Side-chain changes in a minibinder directed at a DUF148 domain-containing protein

Target, a DUF148 domain-containing protein from Strongyloidoidea (possibly a single domain of it): MKFIVLFTIPILILSLPSEHRYSTNNLEEIKYNIEQILSNSKYLTPNQVDRKIENLINSSGDVNRRDELLIWYKNLKDKKAHRKELLKTTIMNMSQEARTFIFRIILIQQNERLSPIEKEIRLRKVSDLMSNEVRNEIAQNLLSHDHLQKFLPLNQS

Starting minibinder, 78 residues: MKLSAEELVKEILENPDYVKYGNPDAENYSEAQKELIQEIYDELEKKVDSLSPEQILLLNIIFLDGGGDFSAEKLKKI

In silico complex, binder last:
């Protein structure tokens, strides 16, 4: 799988569901909106993020759905926290050159002022600078953690 | 005037909320504050090759972990 394909998938998901903000929308639209808040939350405190998400859940209508969404949100937070800890451990086990490329990728991915196309172009340039040895090192360290792969793009070439 | 790579790292270490957290007023950031954060991202991307191995590891942890519990002393234990 090429970097370009991996980089565009999250962008497409973000674009499509946000165009359908209906008051009668179902559980999946609410979950999508919560994931959008989480993706754009790096300048917010954890309490501010939780407050925004609780407000969204409480405004979703049905009381029974509120409880289901709160459990789902707790599980999502636990999964994301676990993924970040695994990623940090994995980075500590890599060479300095691999760590430097990972930092370049993080700076691009987390930069909220870059459009999806600008991110794709910059990430492709970073990928072109990596040697196959470094690509293989990153891929091998991330393959043992299937859920980490969507945080960092993997290169098959 | 642009900051040097050393000045950028120092600024992030002293104010990790610029990159991981907002302060309590994050939703009210001025346009100037938003521009400063963007300049930090842009300058770090340009200056990555001038950062030391310790700085790269620390910045990876700060950017991934959502802030401020890590210091150079904690990194030496790793």
């Amino acid at each position: 799988m090429k970097f370009i394909v991996l980089f565009t998938i999250p962008i497409l998901i973000l674009s499509l569901p946000s165009e359908h903000r209906y008051s009668t929308n179902n559980l999946e639209e609410i979950k999508y909106n919560i994931e959008q808040i989480l993706s754009n939350s790096k300048y917010l405190t954890p309490n501010q993020v939780d407050r925004k998400i609780e407000n969204l859940i409480n405004s979703s209508g049905d009381v029974n759905r509120r409880d289901e969404l709160l459990i789902w949100y707790k599980n999502l937070k636990d999964k994301k926290a676990h993924r970040k800890e695994l990623l940090k451990t994995t980075i500590m086990n890599m060479s300095q050159e691999a760590r430097t490329f990972i930092f370049r990728i993080i700076l691009i991915q987390q930069n909220e002022r870059l459009s999806p196309i600008e991110k794709e172009i910059r990430l492709r340039k970073v990928s072109d600078l990596m040697s196959n040895e470094v690509r293989n090192e990153i891929a091998q360290n991330l393959l043992s953690h299937d859920h980490l792969q969507k945080f960092l793009p993997l290169n098959q070439s | 005037m642009k900051l040097s790579a050393e000045e950028l790292v120092k600024e992030i270490l002293e104010n990790p909320d610029y990159v991981k957290y907002g302060n309590p007023d994050a939703e009210n950031y001025s346009e100037a504050q938003k521009e400063l954060i963007q300049e930090i991202y842009d300058e770090l991307e340009k200056k990555v090759d001038s950062l030391s191995p310790e700085q790269i590891l620390l910045l990876n942890i700060i950017f991934l972990d959502g802030g401020g519990d890590f210091s150079a002393e904690k990194l030496k234990k790793i």

The site was a largely helical surface of the target, where the nonpolar Leu87, Ile91, Phe103, Ile106 and Leu107 lay among basic residues such as Lys88, Arg99, Arg104, Arg113 and Arg122. The starting binder met it mainly with its second and third helices. All structures and outcomes described here were computed, and none was measured. Each design was made from the best one so far, called the incumbent, and compared with it.

The V48L variant looked, in the prediction, like a worse binder than the starting design. Val48, in the binder's second helix, rested against target Phe103 and Arg104. Leucine kept these neighbours and also reached target Thr100, but the binder shifted. The longer side chain may have pushed the helices out of their earlier fit, and valine was retained.

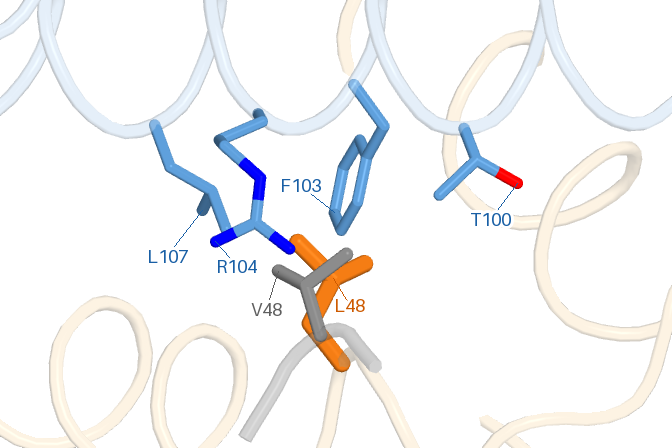
V48L, with the old side chain in gray, the new one in orange, and target Thr100, Phe103, Arg104 and Leu107 in blue. Each close-up shows one of several predicted models, with close polar atoms joined by dashes; the description keeps to bonds found in a majority of the models.

L44Y was predicted to give a far worse binder. Leu44, a turn earlier in the same binder helix, lay against target Leu107. With tyrosine there, the binder could not be placed on the target with confidence, so no new contacts could be assigned. A plausible reading was that a rigid ring with a polar tip did not fit the space that leucine had filled.

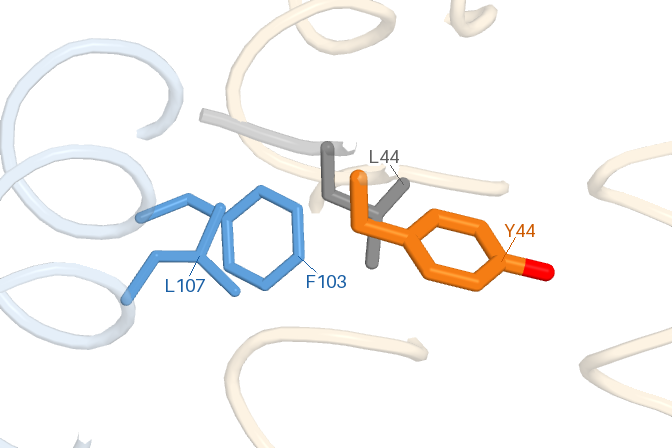
L44Y beside target Phe103 and Leu107.

For I56V, the computed effect on complex formation was negligible. Ile56 in the binder's third helix touched target Arg99, as did the smaller valine. The binder moved, bringing its Leu51 onto target Phe103, while its Pro24 and Asp65 lost their links to target Gln48 and Lys88, respectively. These gains and losses may have balanced, and the incumbent stayed.

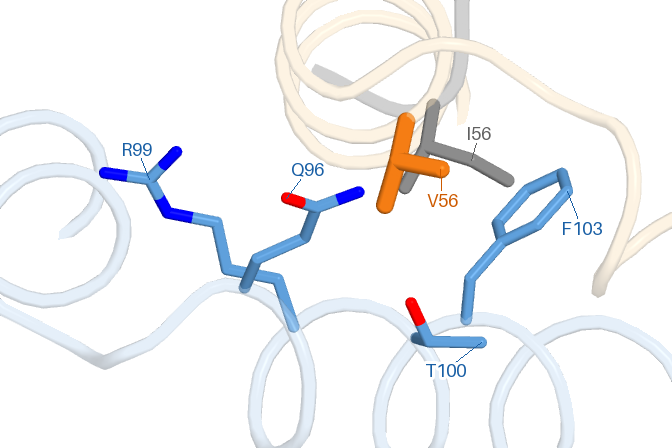
I56V among target Gln96, Arg99, Thr100 and Phe103.

The P53L+N60Q variant was modelled as a worse binder than the incumbent. Both third-helix positions kept their partners: binder residue 53 met target Gln96, and residue 60 met target Ile91 and Phe103 while hydrogen bonding to the backbone of Arg99. In the shifted complex, however, binder Ile56 and Leu57 came away from that arginine. The longer amide or the replacement of proline could have displaced the helix, but their effects were not separated.

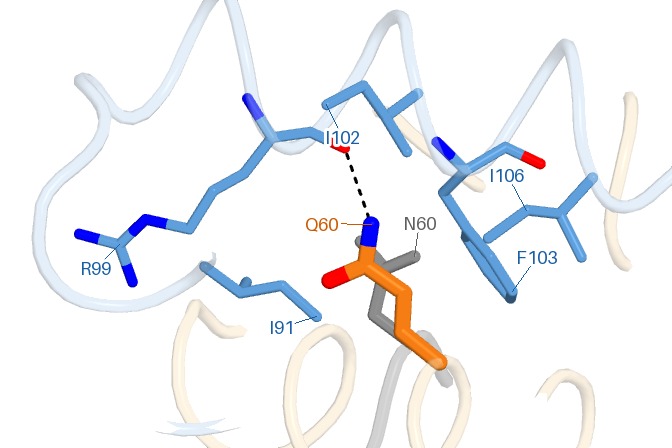
N60Q with target Ile91, Arg99, Ile102, Phe103 and Ile106.

D42A+F70D was, by prediction, probably a neutral pair of changes. Binder Asp42, in the second helix, had only grazed target Asn111, and binder Phe70, in a loop, had only grazed target Lys88. Neither replacement made a lasting contact. Little appeared to depend on these side chains in this arrangement of the complex, and neither change was kept.

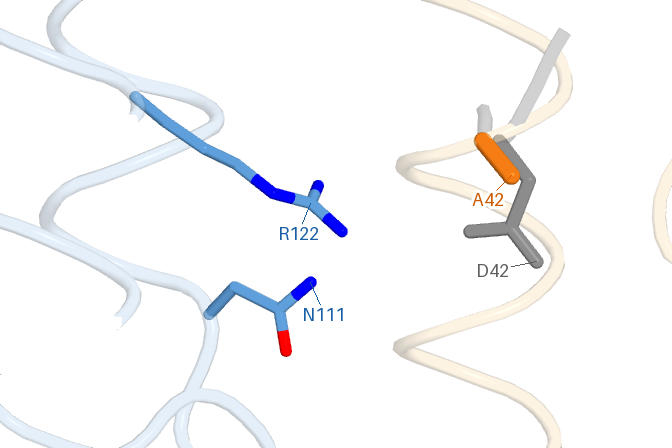
D42A near target Asn111 and Arg122.

The predicted consequence of K20F for complex formation was a loss. Lys20, in a binder loop, brushed target Lys42, Tyr43 and Gln110, whereas phenylalanine found no stable partner. Elsewhere, binder Gln38 gained contact with target Glu112, but the hydrogen bond from binder Pro24 to target Gln48 disappeared, as did some packing against target Arg99 and Lys88. The change may have left a nonpolar ring exposed where a charged side chain was better suited.

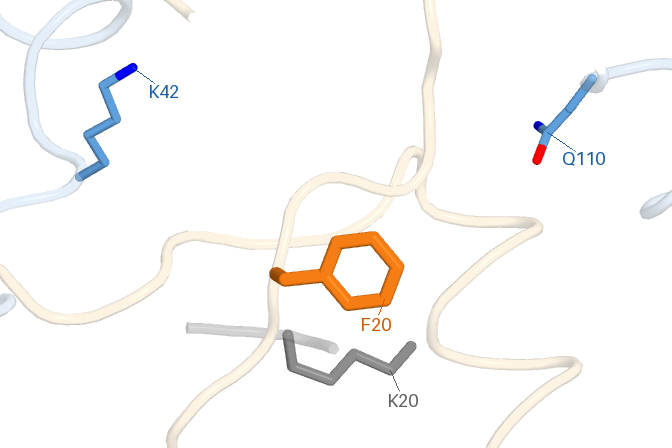
K20F near target Lys42 and Gln110.

The D49E+I61A variant looked like a far worse binder than the incumbent when modelled. Glutamate at binder position 49, in the second helix, preserved the salt bridge to target Arg104. Alanine at position 61, in the third helix, remained at the fringe of target Lys88, as isoleucine had been. The binder shifted, but the contacts did not explain so large a loss, and neither change could be blamed alone.

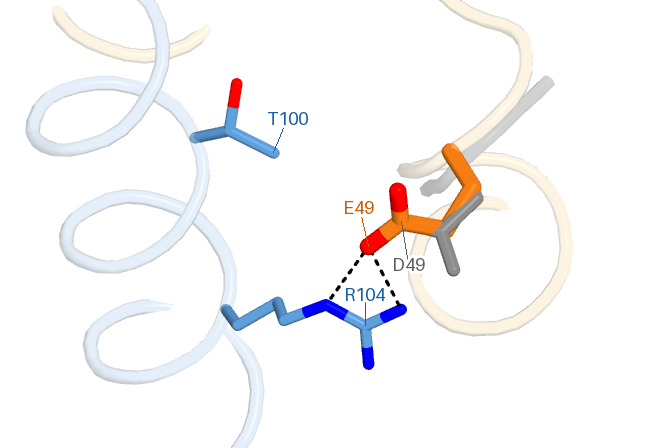
D49E with target Thr100 and Arg104.

E39D+K77E was predicted to give a better binder. Glu39 in the binder's second helix had no persistent partner, whereas the shorter aspartate formed a salt bridge with target Arg113 in a shifted complex. Binder position 77, in the fourth helix, made no stable contact before or after, although reversing its charge may have suited the basic site at longer range. Either change could have contributed, and both were carried forward in the new incumbent.

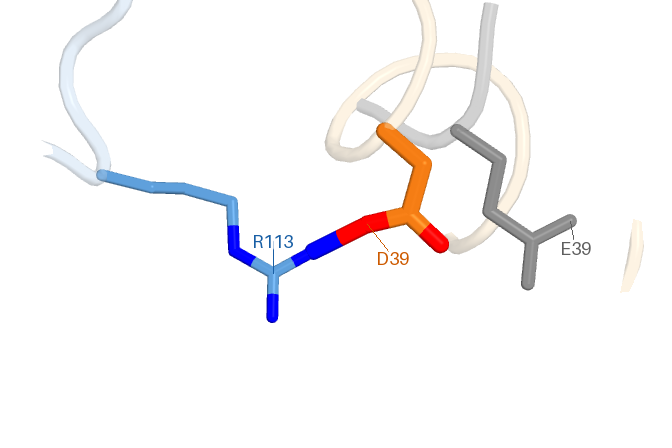
E39D beside target Arg113.

For K74E, the computed consequence for complex formation was a gain. Lys74 in the binder's fourth helix had made no lasting contact, but glutamate paired with target Lys84. The binder also resettled, so that its Glu35 formed a salt bridge and a backbone hydrogen bond with target Arg113 and its Gln38 bonded to the backbone of target Glu112, while some packing on target Phe103 and Asn111 was lost. Placing an opposite charge near Lys84 probably favored this arrangement. The design became the incumbent.

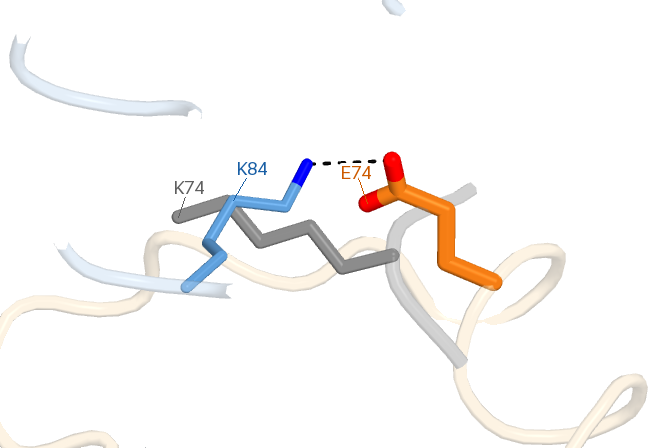
K74E and target Lys84, with the previous binder superimposed on the new pose.

The N23K+D69Q variant appeared in the model to be a worse binder than this incumbent. Both positions lay in binder loops, and residue 23 had no steady partner in either form. Asp69 had lain against target Lys80 and Lys84 and formed a salt bridge with Arg83. Glutamine stayed against Lys84 and made a backbone hydrogen bond to it, but could not replace the ion pair. That loss was a likely cause, although the added lysine could also have mattered.

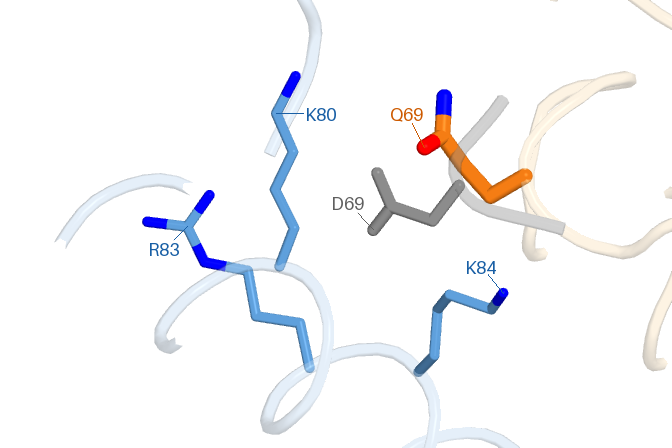
D69Q with target Lys80, Arg83 and Lys84.

P16F+I61F probably gave a worse binder, according to the prediction. Binder loop position 16 had no stable contact with either side chain. In the third helix, Ile61 had rested on target Ile91, and phenylalanine extended to Lys88 and Met92 as well. Meanwhile binder Leu57 left target Ile91, and binder Phe63 left target Leu107. The ring may have gained its contacts at its neighbours' expense, although it was not tested alone.

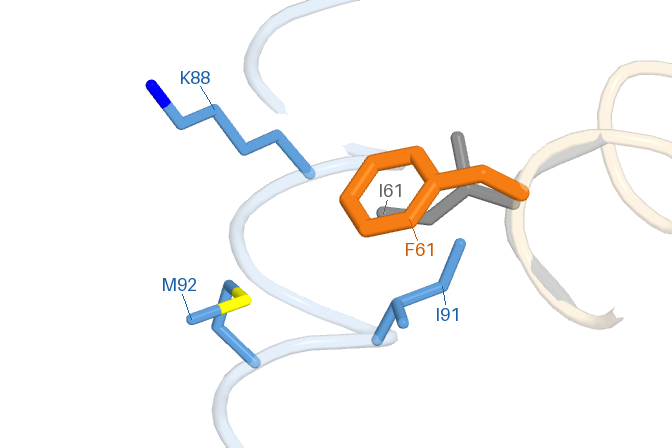
I61F with target Lys88, Ile91 and Met92.

The modelled effect of F70L on complex formation was a loss. In the incumbent, binder loop residue Phe70 lay against target Lys84, whereas leucine met Lys80 and Arg83 instead. New contacts appeared, including a salt bridge from binder Asp65 to target Lys84, but binder Asp69 lost its hold on target Lys80 and Arg83. This suggested that the ring now helped to position the loop, although replacing it had been tolerated in the starting design, where it hardly met the target.

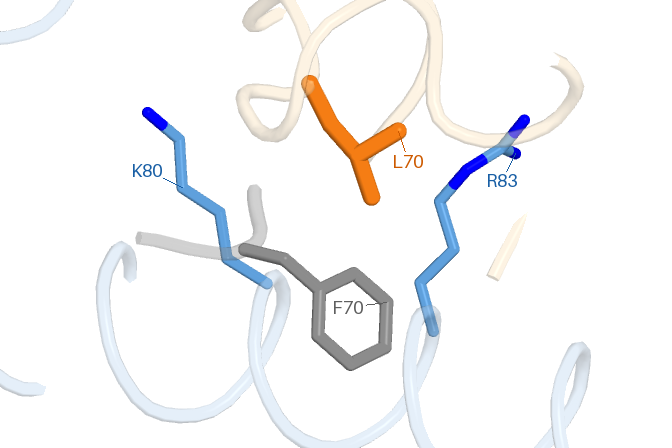
F70L and target Lys80 and Arg83, with the previous binder superimposed on the new pose.

The L51F+E74K variant looked like a worse binder than the incumbent in the prediction. Leu51, in the loop between the binder's second and third helices, had packed against target Phe103, while phenylalanine only skimmed Gln96. Restoring binder Lys74 removed the salt bridge to target Lys84, and binder Asp39 also parted from target Arg113. The earlier result at position 74 made the reversal a likely contributor, leaving the share of L51F uncertain.

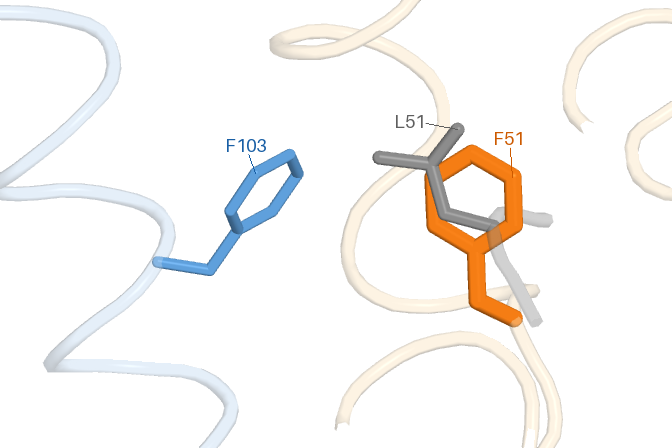
L51F beside target Phe103.

Q38S+N60L was computed to be roughly neutral. Serine at binder position 38, in the second helix, still touched target Arg113 but gave up glutamine's hydrogen bond to the backbone of Glu112. Leucine at binder position 60 likewise lost the bond to the backbone of target Arg99, yet packed against Ile91, Arg99 and Phe103. Added nonpolar contact may have offset the missing hydrogen bonds. The incumbent was retained.

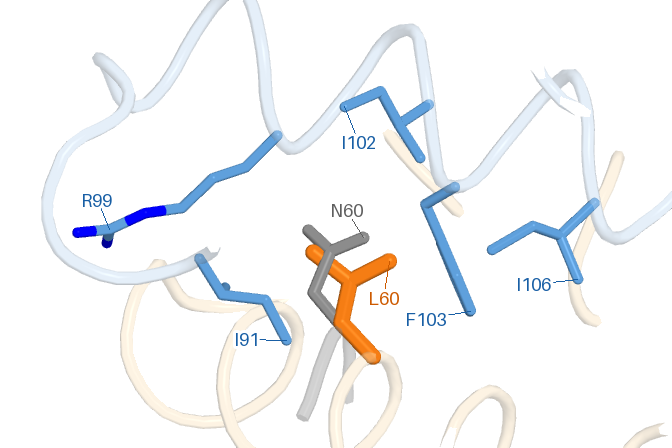
N60L among target Ile91, Arg99, Ile102, Phe103 and Ile106.

For N60W, the predicted consequence for complex formation was a large loss. Tryptophan in the binder's third helix reached target Leu87, Ile91, Phe103 and Ile106, without asparagine's hydrogen bond to Arg99. The binder shifted, and its Glu35 and Gln38 lost their polar links to target Arg113 and Glu112, although other contacts formed nearby. Because the leucine-containing design had tolerated losing the bond to Arg99, the bulk of the indole seemed the likelier cause.

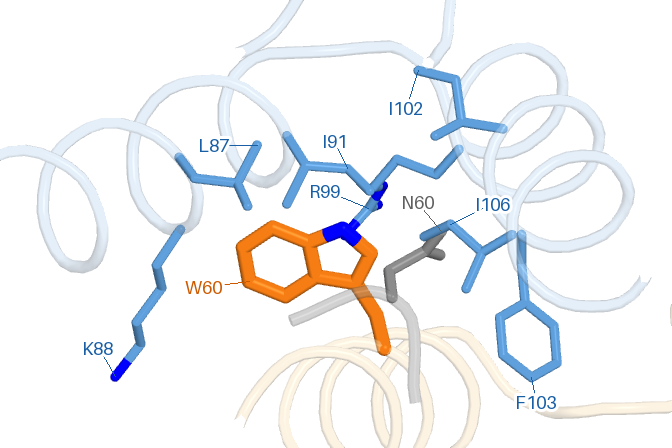
N60W with surrounding target residues, including Leu87, Ile91, Arg99, Phe103 and Ile106.

L51D was predicted to give a far worse binder. Binder Leu51 had rested on target Phe103, and with aspartate in that loop position no reliable arrangement of the complex emerged. A carboxylate is costly to remove from water and was probably a poor substitute for leucine beside an aromatic ring.

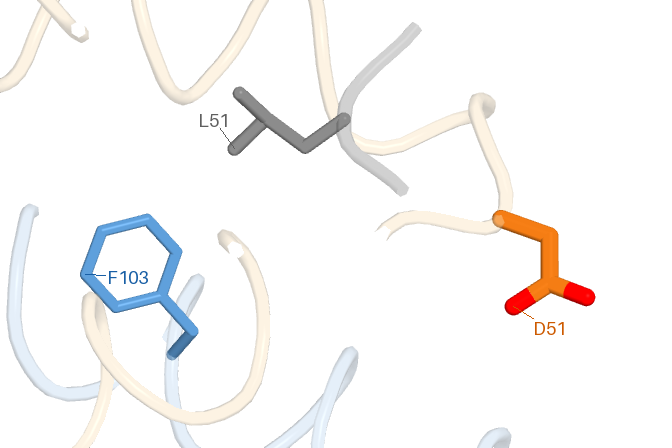
L51D and target Phe103, with the variant superimposed on the earlier design's pose.

The best design overall was E39D+K74E+K77E. It was predicted to bind far better than the starting design, and its interface was modelled with confidence.

Final sequence: MKLSAEELVKEILENPDYVKYGNPDAENYSEAQKELIQDIYDELEKKVDSLSPEQILLLNIIFLDGGGDFSAEELKEI

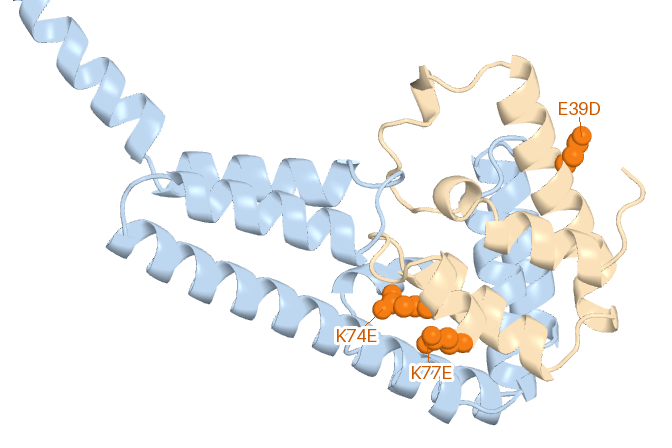
The final complex, with the target in pale blue, the binder in pale orange and the side chains changed by E39D+K74E+K77E as orange spheres.

Taken together, the predictions favored a closely fitted nonpolar centre with an acidic border. Binder Leu44, Val48, Leu51, Leu59 and Phe63 covered the target surface around Phe103 and Leu107, while binder Leu57, Ile61 and Leu64 gathered around target Ile91. Aliphatic side chains of the original size were preferred at binder positions 44, 48 and 51. Position 60 appeared to suit a compact residue: asparagine was retained, leucine was tolerated in one paired change, and glutamine fared worse in another.

At the border, the favored design set binder Glu35, Asp39 and Asp42 against target Arg113. Binder Asp17, Glu45, Asp49, Asp69 and Glu74 paired with target Lys42, Arg122, Arg104, Arg83 and Lys84, respectively, although only the benefit of Glu74 was isolated by a single change. The predictions favored keeping these carboxylates, together with binder Phe70 beside target Lys84. They disfavored a negative charge at binder position 51 and larger aromatic side chains at positions 44 and 60, and possibly 61, even where the added bulk touched more of the target.